# Side-chain replacements in a minibinder against YhbY

The target is the bacterial ribosome assembly RNA-binding protein YhbY.

Target sequence: MLTGKQRRHLRALAHPLHPLVHVGKGGIDDGLVAAVNQALTDHELIKVKVGEAAGVDRHEAAEAIAEKTSSAVAQVLGHTIVLYRPHPESPQITLPKAAANPAAEIAAGVPPDDDGDDDDDSAGA

Starting binder sequence: SRELFERLMAAMKNFIEEMGIPDKEIREDLMSQFRRDLEEAGGDEAEMREVFRDHKAYVMLVAAEQQ

Here is the predicted structure of the unmutated complex.
Amino acid sequence: MLTGKQRRHLRALAHPLHPLVHVGKGGIDDGLVAAVNQALTDHELIKVKVGEAAGVDRHEAAEAIAEKTSSAVAQVLGHTIVLYRPHPESPQITLPKAAANPAAEIAAGVPPDDDGDDDDDSAGA
Amino acid sequence: SRELFERLMAAMKNFIEEMGIPDKEIREDLMSQFRRDLEEAGGDEAEMREVFRDHKAYVMLVAAEQQ
Repeated sequence: MLTGKQRRHLRALAHPLHPLVHVGKGGIDDGLVAAVNQALTDHELIKVKVGEAAGVDRHEAAEAIAEKTSSAVAQVLGHTIVLYRPHPESPQITLPKAAANPAAEIAAGVPPDDDGDDDDDSAGA
Repeated sequence: SRELFERLMAAMKNFIEEMGIPDKEIREDLMSQFRRDLEEAGGDEAEMREVFRDHKAYVMLVAAEQQ
């Protein structure tokens, strides 16, 4: 869903955010899902904190929350999950395009390896 | 560009250690994210260097928060 470039963009945008939603002992229950849905509608990009008492794997929690809220996981860092879901009517966050795939540029036949040293003996520098 | 990949991985690991982030799990997550981002660059050295530069800046922000 998100490309690597898009995830990096979202992670940078999310840096100054504070967690708005906390996963507690109840885990990923209807109340949590409702809170995440509301936060995503309000902000499109949010942080969710997974408390130690939740007793759930942070990666599994991220996937479960994203599935239940139709959002994308931009990052799992420590016990913090960054989620993204554009507003259905007035999206505010612009994602970079997933165009410029470096592989396409390499397919143009530019080998990355140095094939010889025209400046070899420059040893000088 | 496997050599560049390995050099950037080692450099990022050293940089993360230098920044003194106390939480081991966060340091490991930062490294895992960097590896994934490098792999997605598909061997394009210019993209790989951009990924490194972006991630380095991001690590600095994380370190500032982890006081």

All structures and effects on binding described here are computed predictions, and none has been tested by experiment.

## 1. Glu25Ser/Asp37Glu

Predicted binding by the Glu25Ser/Asp37Glu candidate surpasses that of the starting design. Binder residue 25 gives up a salt bridge to target Arg58 and a hydrogen bond to His79, while the longer Glu37 pairs with target Arg8 as well as Arg11. Binder Asp29 also gains contacts with target His59 and Val76. These gains may outweigh the losses, although neither replacement is tested alone. The candidate becomes the reference, the best design so far, on which the next is built.

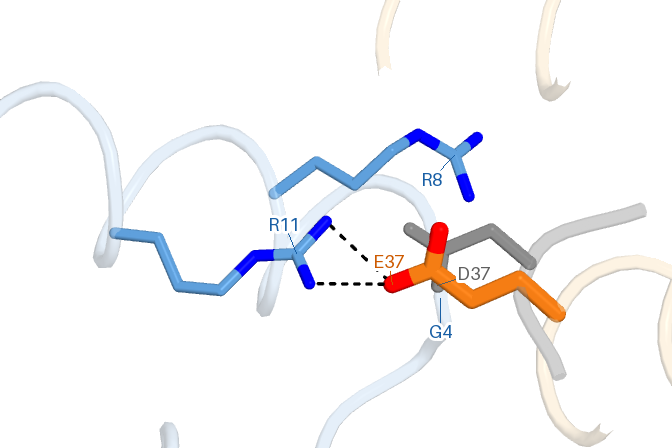
Asp37Glu beside target Gly4, Arg8 and Arg11, with the old side chain in gray, the new one in orange and target residues in blue. Each close-up shows one of several predicted models, with close polar atoms joined by dashes; some don't hold up in repeat predictions, and the text doesn't count them.

## 2. Glu65Asp

It would seem that Glu65Asp leaves predicted affinity for the target higher. In the reference, Glu65 on the binder's third helix only rests against target His15, whereas Asp65 forms a hydrogen bond with it. The charge is unchanged, so the shorter side chain probably places its carboxylate better against the imidazole. The replacement is carried forward.

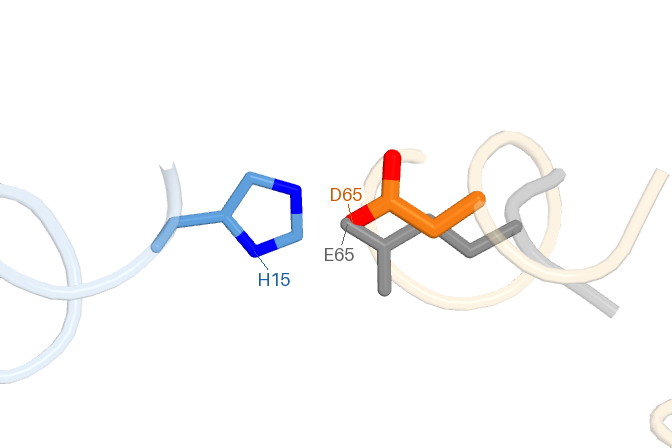
Glu65Asp beside target His15.

## 3. Asp54Trp

With Asp54Trp, the binder is predicted to hold the target far less firmly. Asp54, on the third helix, lies at the edge of contact with target Arg8 and Arg11. Tryptophan packs against Arg8, but binder His55 loses its hydrogen bond to Arg11. Exchanging an acid for a bulky ring beside two arginines plausibly costs more than the packing returns. Asp54 stays.

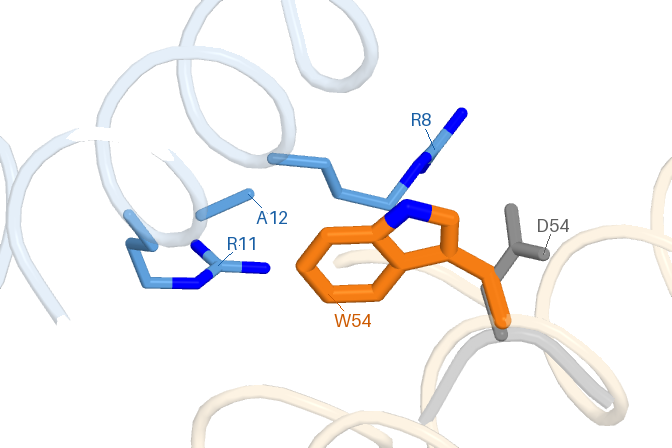
Asp54Trp with target Arg8, Arg11 and Ala12.

## 4. Tyr58Trp/Asp65Leu

Modelled binding by the Tyr58Trp/Asp65Leu candidate trails that of the reference by a wide margin. Both new side chains touch target His15, but the hydrogen bonds from binder Tyr58 to target Gln75 and from Asp65 to His15 disappear. Binder Gln33 and His55 also lose theirs. Nonpolar contact seems a poor substitute for this polar network, though the two effects cannot be separated. Neither replacement is kept.

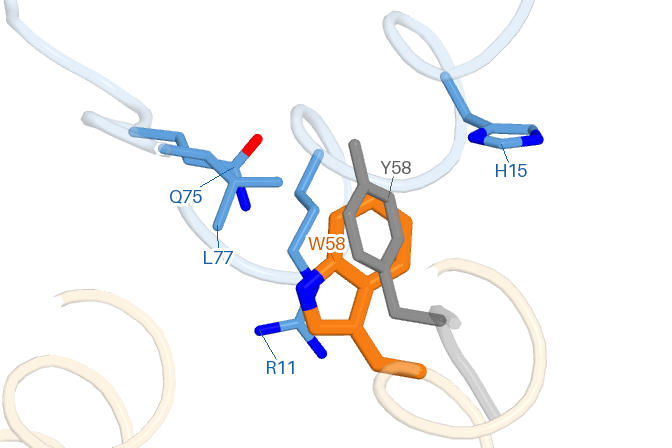
Tyr58Trp among target Arg11, His15, Gln75 and Leu77.

## 5. Asp29Ile/Val51Met

Asp29Ile/Val51Met appears to leave computed affinity much lower, and the candidate cannot be placed reliably on the target. In the reference, Asp29 on the second helix forms a salt bridge with target Arg58 and hydrogen bonds with His59 and the Gly78 backbone. Isoleucine can make none of these. Since binder Val51 only grazes target Arg8, position 29 is the likelier cause. The reference stands.

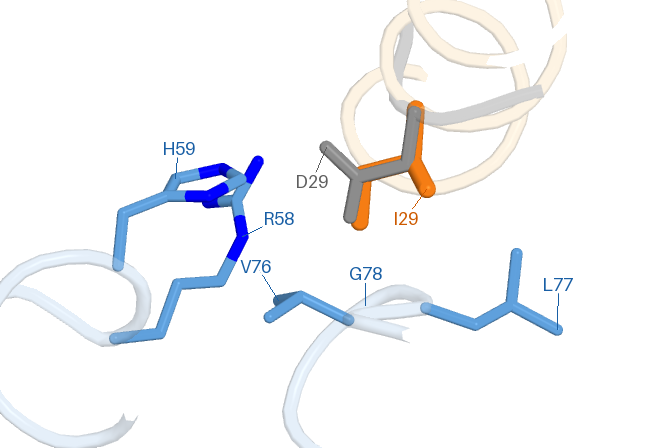
Asp29Ile, laid onto the earlier design's pose, with target Arg58, His59, Val76, Leu77 and Gly78.

## 6. Tyr58Gln

With Tyr58Gln, the binder is expected to hold the target much less firmly. Glutamine still lies against target Arg11 but lacks the tyrosine's hydrogen bond to Gln75, and binder His55 loses its bond to Arg11. New salt bridges from binder Glu50 and Asp54 to target Lys5 and Arg8 do not compensate. The reach of the tyrosine seems important in this setting, and it is retained.

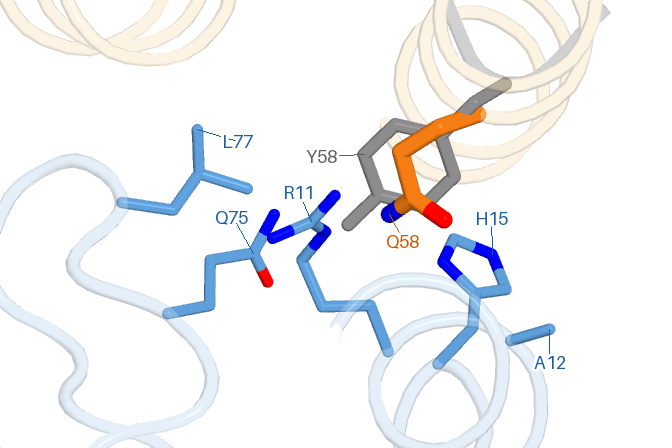
Tyr58Gln with target Arg11, Ala12, His15, Gln75 and Leu77.

## 7. Glu3Met/Gln33Asp/His55Asn

Computed binding by the Glu3Met/Gln33Asp/His55Asn candidate exceeds that of the reference. Binder position 3, on the first helix, has no lasting target contact in either form. Asp33 gives up the glutamine's hydrogen bond to target Gln75, while Asn55 preserves the bond to Arg11. Binder Glu50 and Asp54 gain salt bridges to target Lys5 and Arg8. An added acid and a smaller residue 55 may suit this basic surface, but no single replacement can be credited. All three enter the reference.

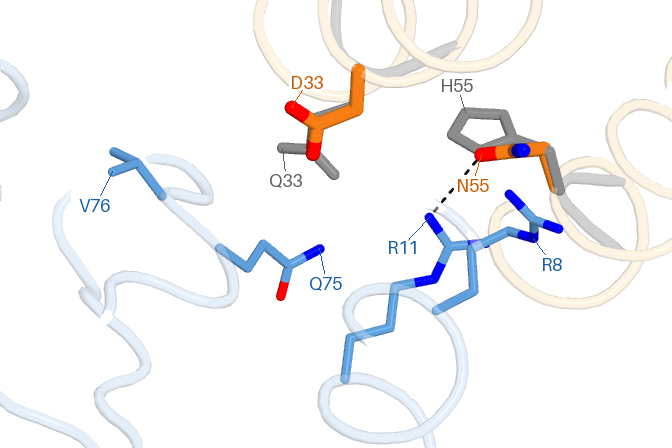
Gln33Asp and His55Asn near target Arg8, Arg11, Gln75 and Val76, with the old binder laid onto the new pose.

## 8. Glu37Asp/Asp44Asn/Tyr58Phe

It would seem that Glu37Asp/Asp44Asn/Tyr58Phe leaves predicted affinity about where it was. Phe58 cannot hydrogen-bond to target Gln75, but it keeps the ring's packing and extends it to Ala12 and His15. Binder Asp33 now bonds to Gln75, perhaps standing in for the hydroxyl. Asp37 pairs with target Arg7, Arg8 and Arg11, while binder loop residue 44 makes no steady contact. Binder Asp29 and Asn55 lose hydrogen bonds, which may offset the gains. The reference is unchanged.

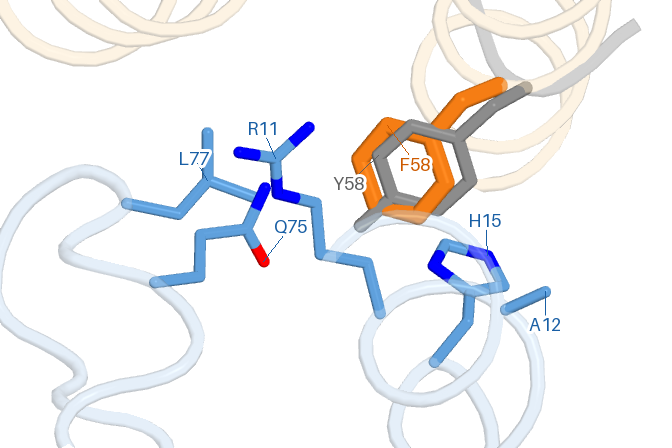
Tyr58Phe among target Arg11, Ala12, His15, Gln75 and Leu77.

## 9. Leu61Lys

With Leu61Lys, the modelled binder holds the target about as firmly as before. Both side chains extend from the third helix to lie against target His15. The methylene chain of lysine presumably supplies the same modest nonpolar contact as leucine, and its charge finds no partner on the target. Leu61 remains.

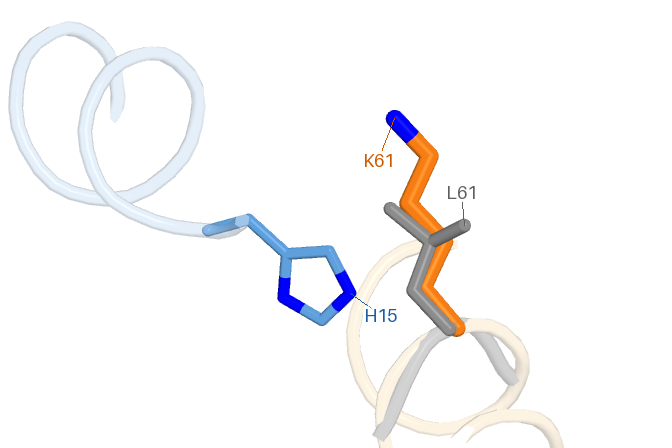
Leu61Lys beside target His15.

## 10. Glu37Asp/Tyr58Arg

Predicted binding by the Glu37Asp/Tyr58Arg candidate falls behind that of the reference. Asp37 still pairs with target arginines, but the new binder arginine loses the tyrosine's contacts with target Gln75 and Leu77 and only skims Arg8, Arg11 and Ala12. The binder shifts. Because Asp37 is tolerated in candidate 8, a positive charge in place of the ring, facing a basic helix, is the more probable fault. The pair is discarded.

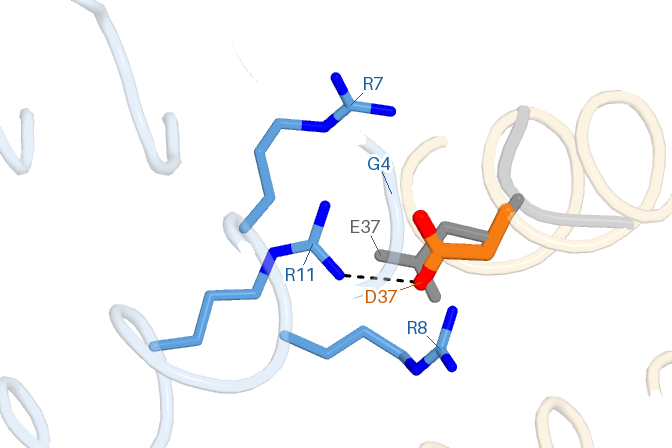
Glu37Asp near target Gly4, Arg7, Arg8 and Arg11, with the old binder laid onto the new pose.

## 11. Ser25Asp/Arg36Trp/Glu50Trp

Ser25Asp/Arg36Trp/Glu50Trp seems to leave modelled affinity far lower. Asp25 pairs with target Arg58, and Trp36 removes a like charge beside Arg7 while touching it, Thr3 and Gly4. However, Trp50 forfeits the salt bridge to target Lys5, the binder moves, and its Glu40 no longer pairs with Arg7. Binder Tyr58 and Leu61 also lose packing. The two large rings may disturb the register of the helices, and none of the replacements is adopted.

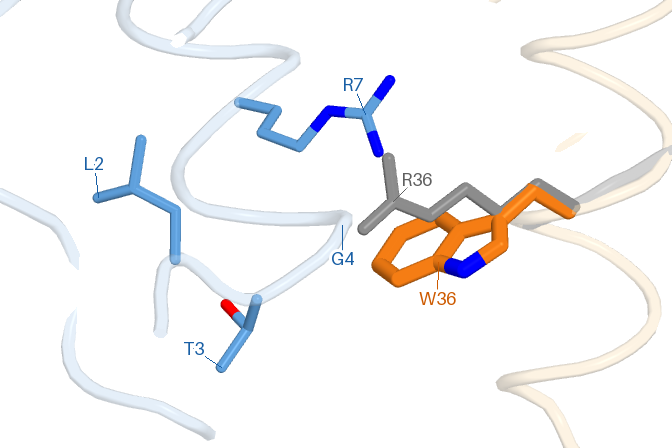
Arg36Trp near target Leu2, Thr3, Gly4 and Arg7, with the old binder laid onto the new pose.

## 12. Tyr58Gln/Leu61Lys

With Tyr58Gln/Leu61Lys, the binder is predicted to hold the target roughly as firmly as the reference does. Gln58 now hydrogen-bonds to target Arg11 and Gln75, binder Asp33 engages the same two residues, and Lys61 maintains contact with target His15. The contrast with candidate 6 suggests that glutamine depends on its neighbours, possibly Asp33 or Asn55, although Lys61 also differs. The reference is retained.

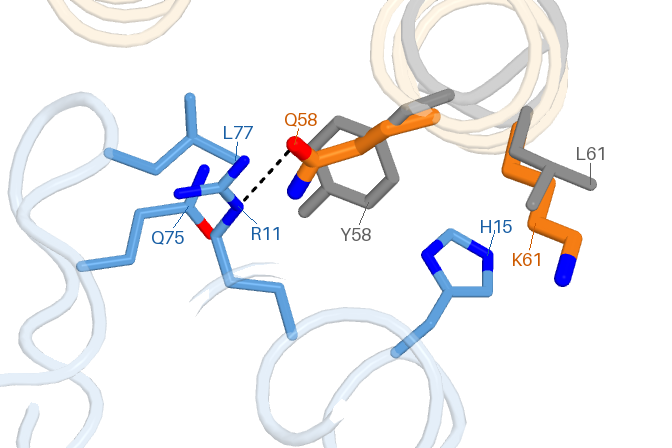
Tyr58Gln and Leu61Lys with target Arg11, His15, Gln75 and Leu77.

## 13. Arg36Glu/Tyr58Met/Leu61Lys

Computed binding by the Arg36Glu/Tyr58Met/Leu61Lys candidate trails that of the reference. Although its charge complements target Arg7, Glu36 scarcely reaches that residue. Met58 keeps contact with target Arg11 but loses Gln75 and Leu77, and the binder changes position. Lys61 is neutral on its own, so lost packing at position 36 or 58 is the likelier explanation. The candidate is set aside.

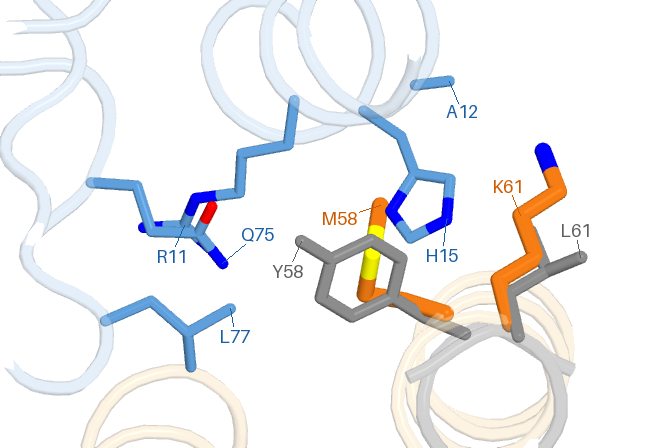
Tyr58Met and Leu61Lys with target Arg11, Ala12, His15, Gln75 and Leu77.

## 14. Arg2Ala/Leu30Tyr/Asp65Pro

It would seem that Arg2Ala/Leu30Tyr/Asp65Pro leaves expected affinity much lower. Binder position 2 lies outside the interface. Tyr30 still meets target Leu77, but the binder is displaced and its Asp29 loses target His59 and Val76. Pro65 removes the hydrogen bond to target His15 and may distort the end of the third helix. Crowding at position 30 and the proline could both contribute. The reference stands.

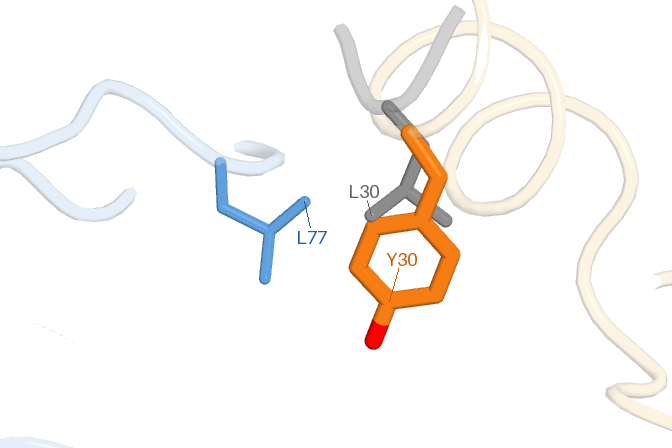
Leu30Tyr beside target Leu77.

## 15. Ser25Asp

With Ser25Asp alone, the binder is computed to hold the target about as firmly as before. Serine, on the second helix, makes only glancing contact, whereas aspartate packs against target Arg58 and forms a salt bridge with it. That arginine already pairs with binder Asp29, which may explain why a second acid adds so little. Ser25 is kept.

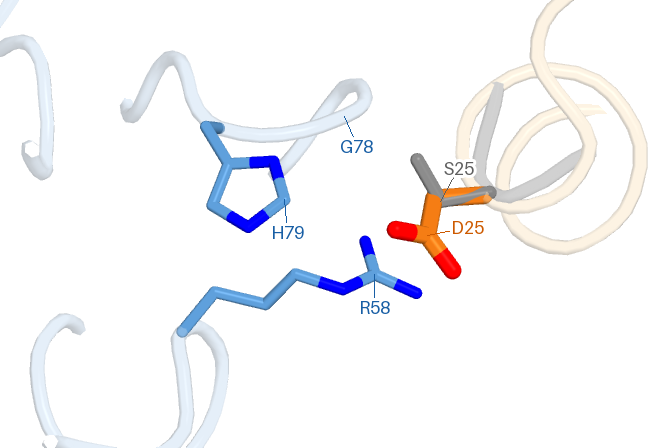
Ser25Asp with target Arg58, Gly78 and His79.

## 16. Ser1Arg/Leu61Tyr

Predicted binding by the Ser1Arg/Leu61Tyr candidate falls far short of that of the reference. The binder's first residue has no stable target contact before or after, and Tyr61 lies against target His15 as leucine does. The contacts do not explain the loss, and neither replacement is carried forward.

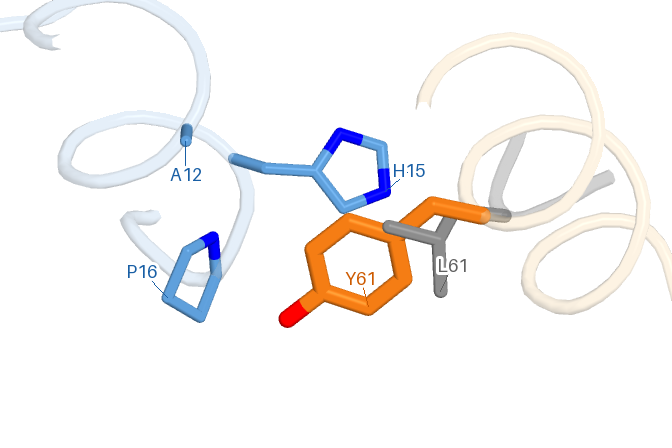
Leu61Tyr with target Ala12, His15 and Pro16.

## 17. Asp29His

Asp29His appears to leave predicted affinity far lower. Histidine touches target Leu77 and bonds to the Val76 backbone, but the links to Arg58, His59 and Gly78 are gone. The binder shifts, and its Leu30, Arg36 and Tyr58 lose packing against target Leu77, Arg7 and Gln75, respectively. This single replacement suggests that the Asp29 carboxylate helps to position the whole interface. Asp29 is retained.

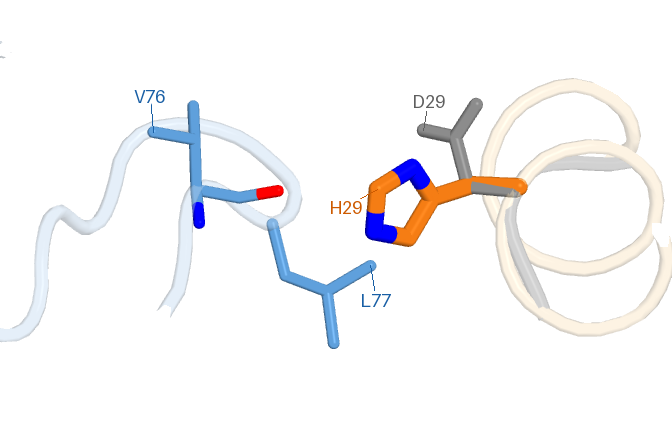
Asp29His near target Val76 and Leu77, with the old binder laid onto the new pose.

## 18. Glu28Phe/Leu30Lys/Tyr58Leu

With Glu28Phe/Leu30Lys/Tyr58Leu, the binder is expected to hold the target far less firmly, and no dependable bound arrangement emerges. In the reference, binder Glu28 is only marginally in contact with target Arg58, while Leu30 and Tyr58 both cover target Leu77. Adding a charge at this nonpolar patch while removing the ring and its bond to target Gln75 could account for the result. The candidate is discarded.

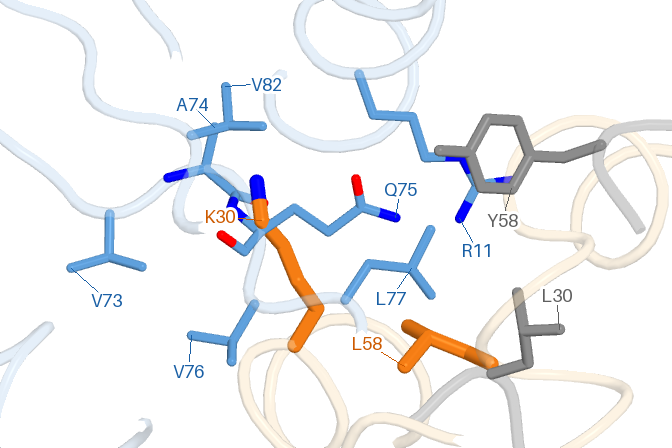
Tyr58Leu and Leu30Lys, laid onto the earlier design's pose, with target residues including Arg11, Gln75, Val76 and Leu77.

## The final design and what the predictions favor

The best design overall is candidate 7, whose predicted binding is far better than that of the starting design and whose interface is modelled with confidence. It carries Glu3Met/Glu25Ser/Gln33Asp/Asp37Glu/His55Asn/Glu65Asp.

Final binder sequence: SRMLFERLMAAMKNFIEEMGIPDKSIREDLMSDFRRELEEAGGDEAEMREVFRDNKAYVMLVAADQQ

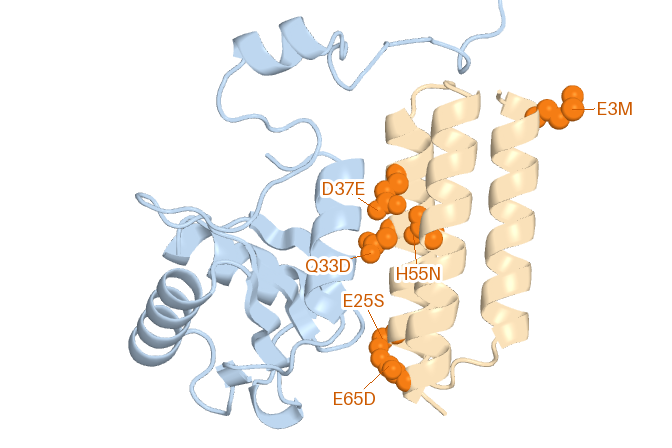
The final complex, with the target in pale blue, the binder in pale orange and side chains that differ from the start as orange spheres.

The predictions favor an acidic binder face around a small nonpolar patch. Binder Asp29 is the clearest anchor, joining target Arg58, His59 and the Gly78 backbone. Binder Glu37, Glu40, Glu50 and Asp54 meet the basic target helix bearing Lys5, Arg7, Arg8 and Arg11, and Asn55 adds a hydrogen bond to Arg11. Binder Ile26, Leu30 and Val62 supply aliphatic packing around target Leu77.

Binder position 58 is best served by tyrosine, with phenylalanine or glutamine tolerated in particular combinations. Beside target His15, the predictions prefer aspartate to glutamate at binder position 65 and accept leucine or lysine at 61.

They disfavor replacing Asp29 or putting tryptophan at 54. On the weaker evidence of combined replacements, they also disfavor new or larger rings at 30, 36, 50, 58 and 61, positive charge at 30 or 58, and proline at 65. An additional salt bridge, as at position 25, need not improve predicted affinity.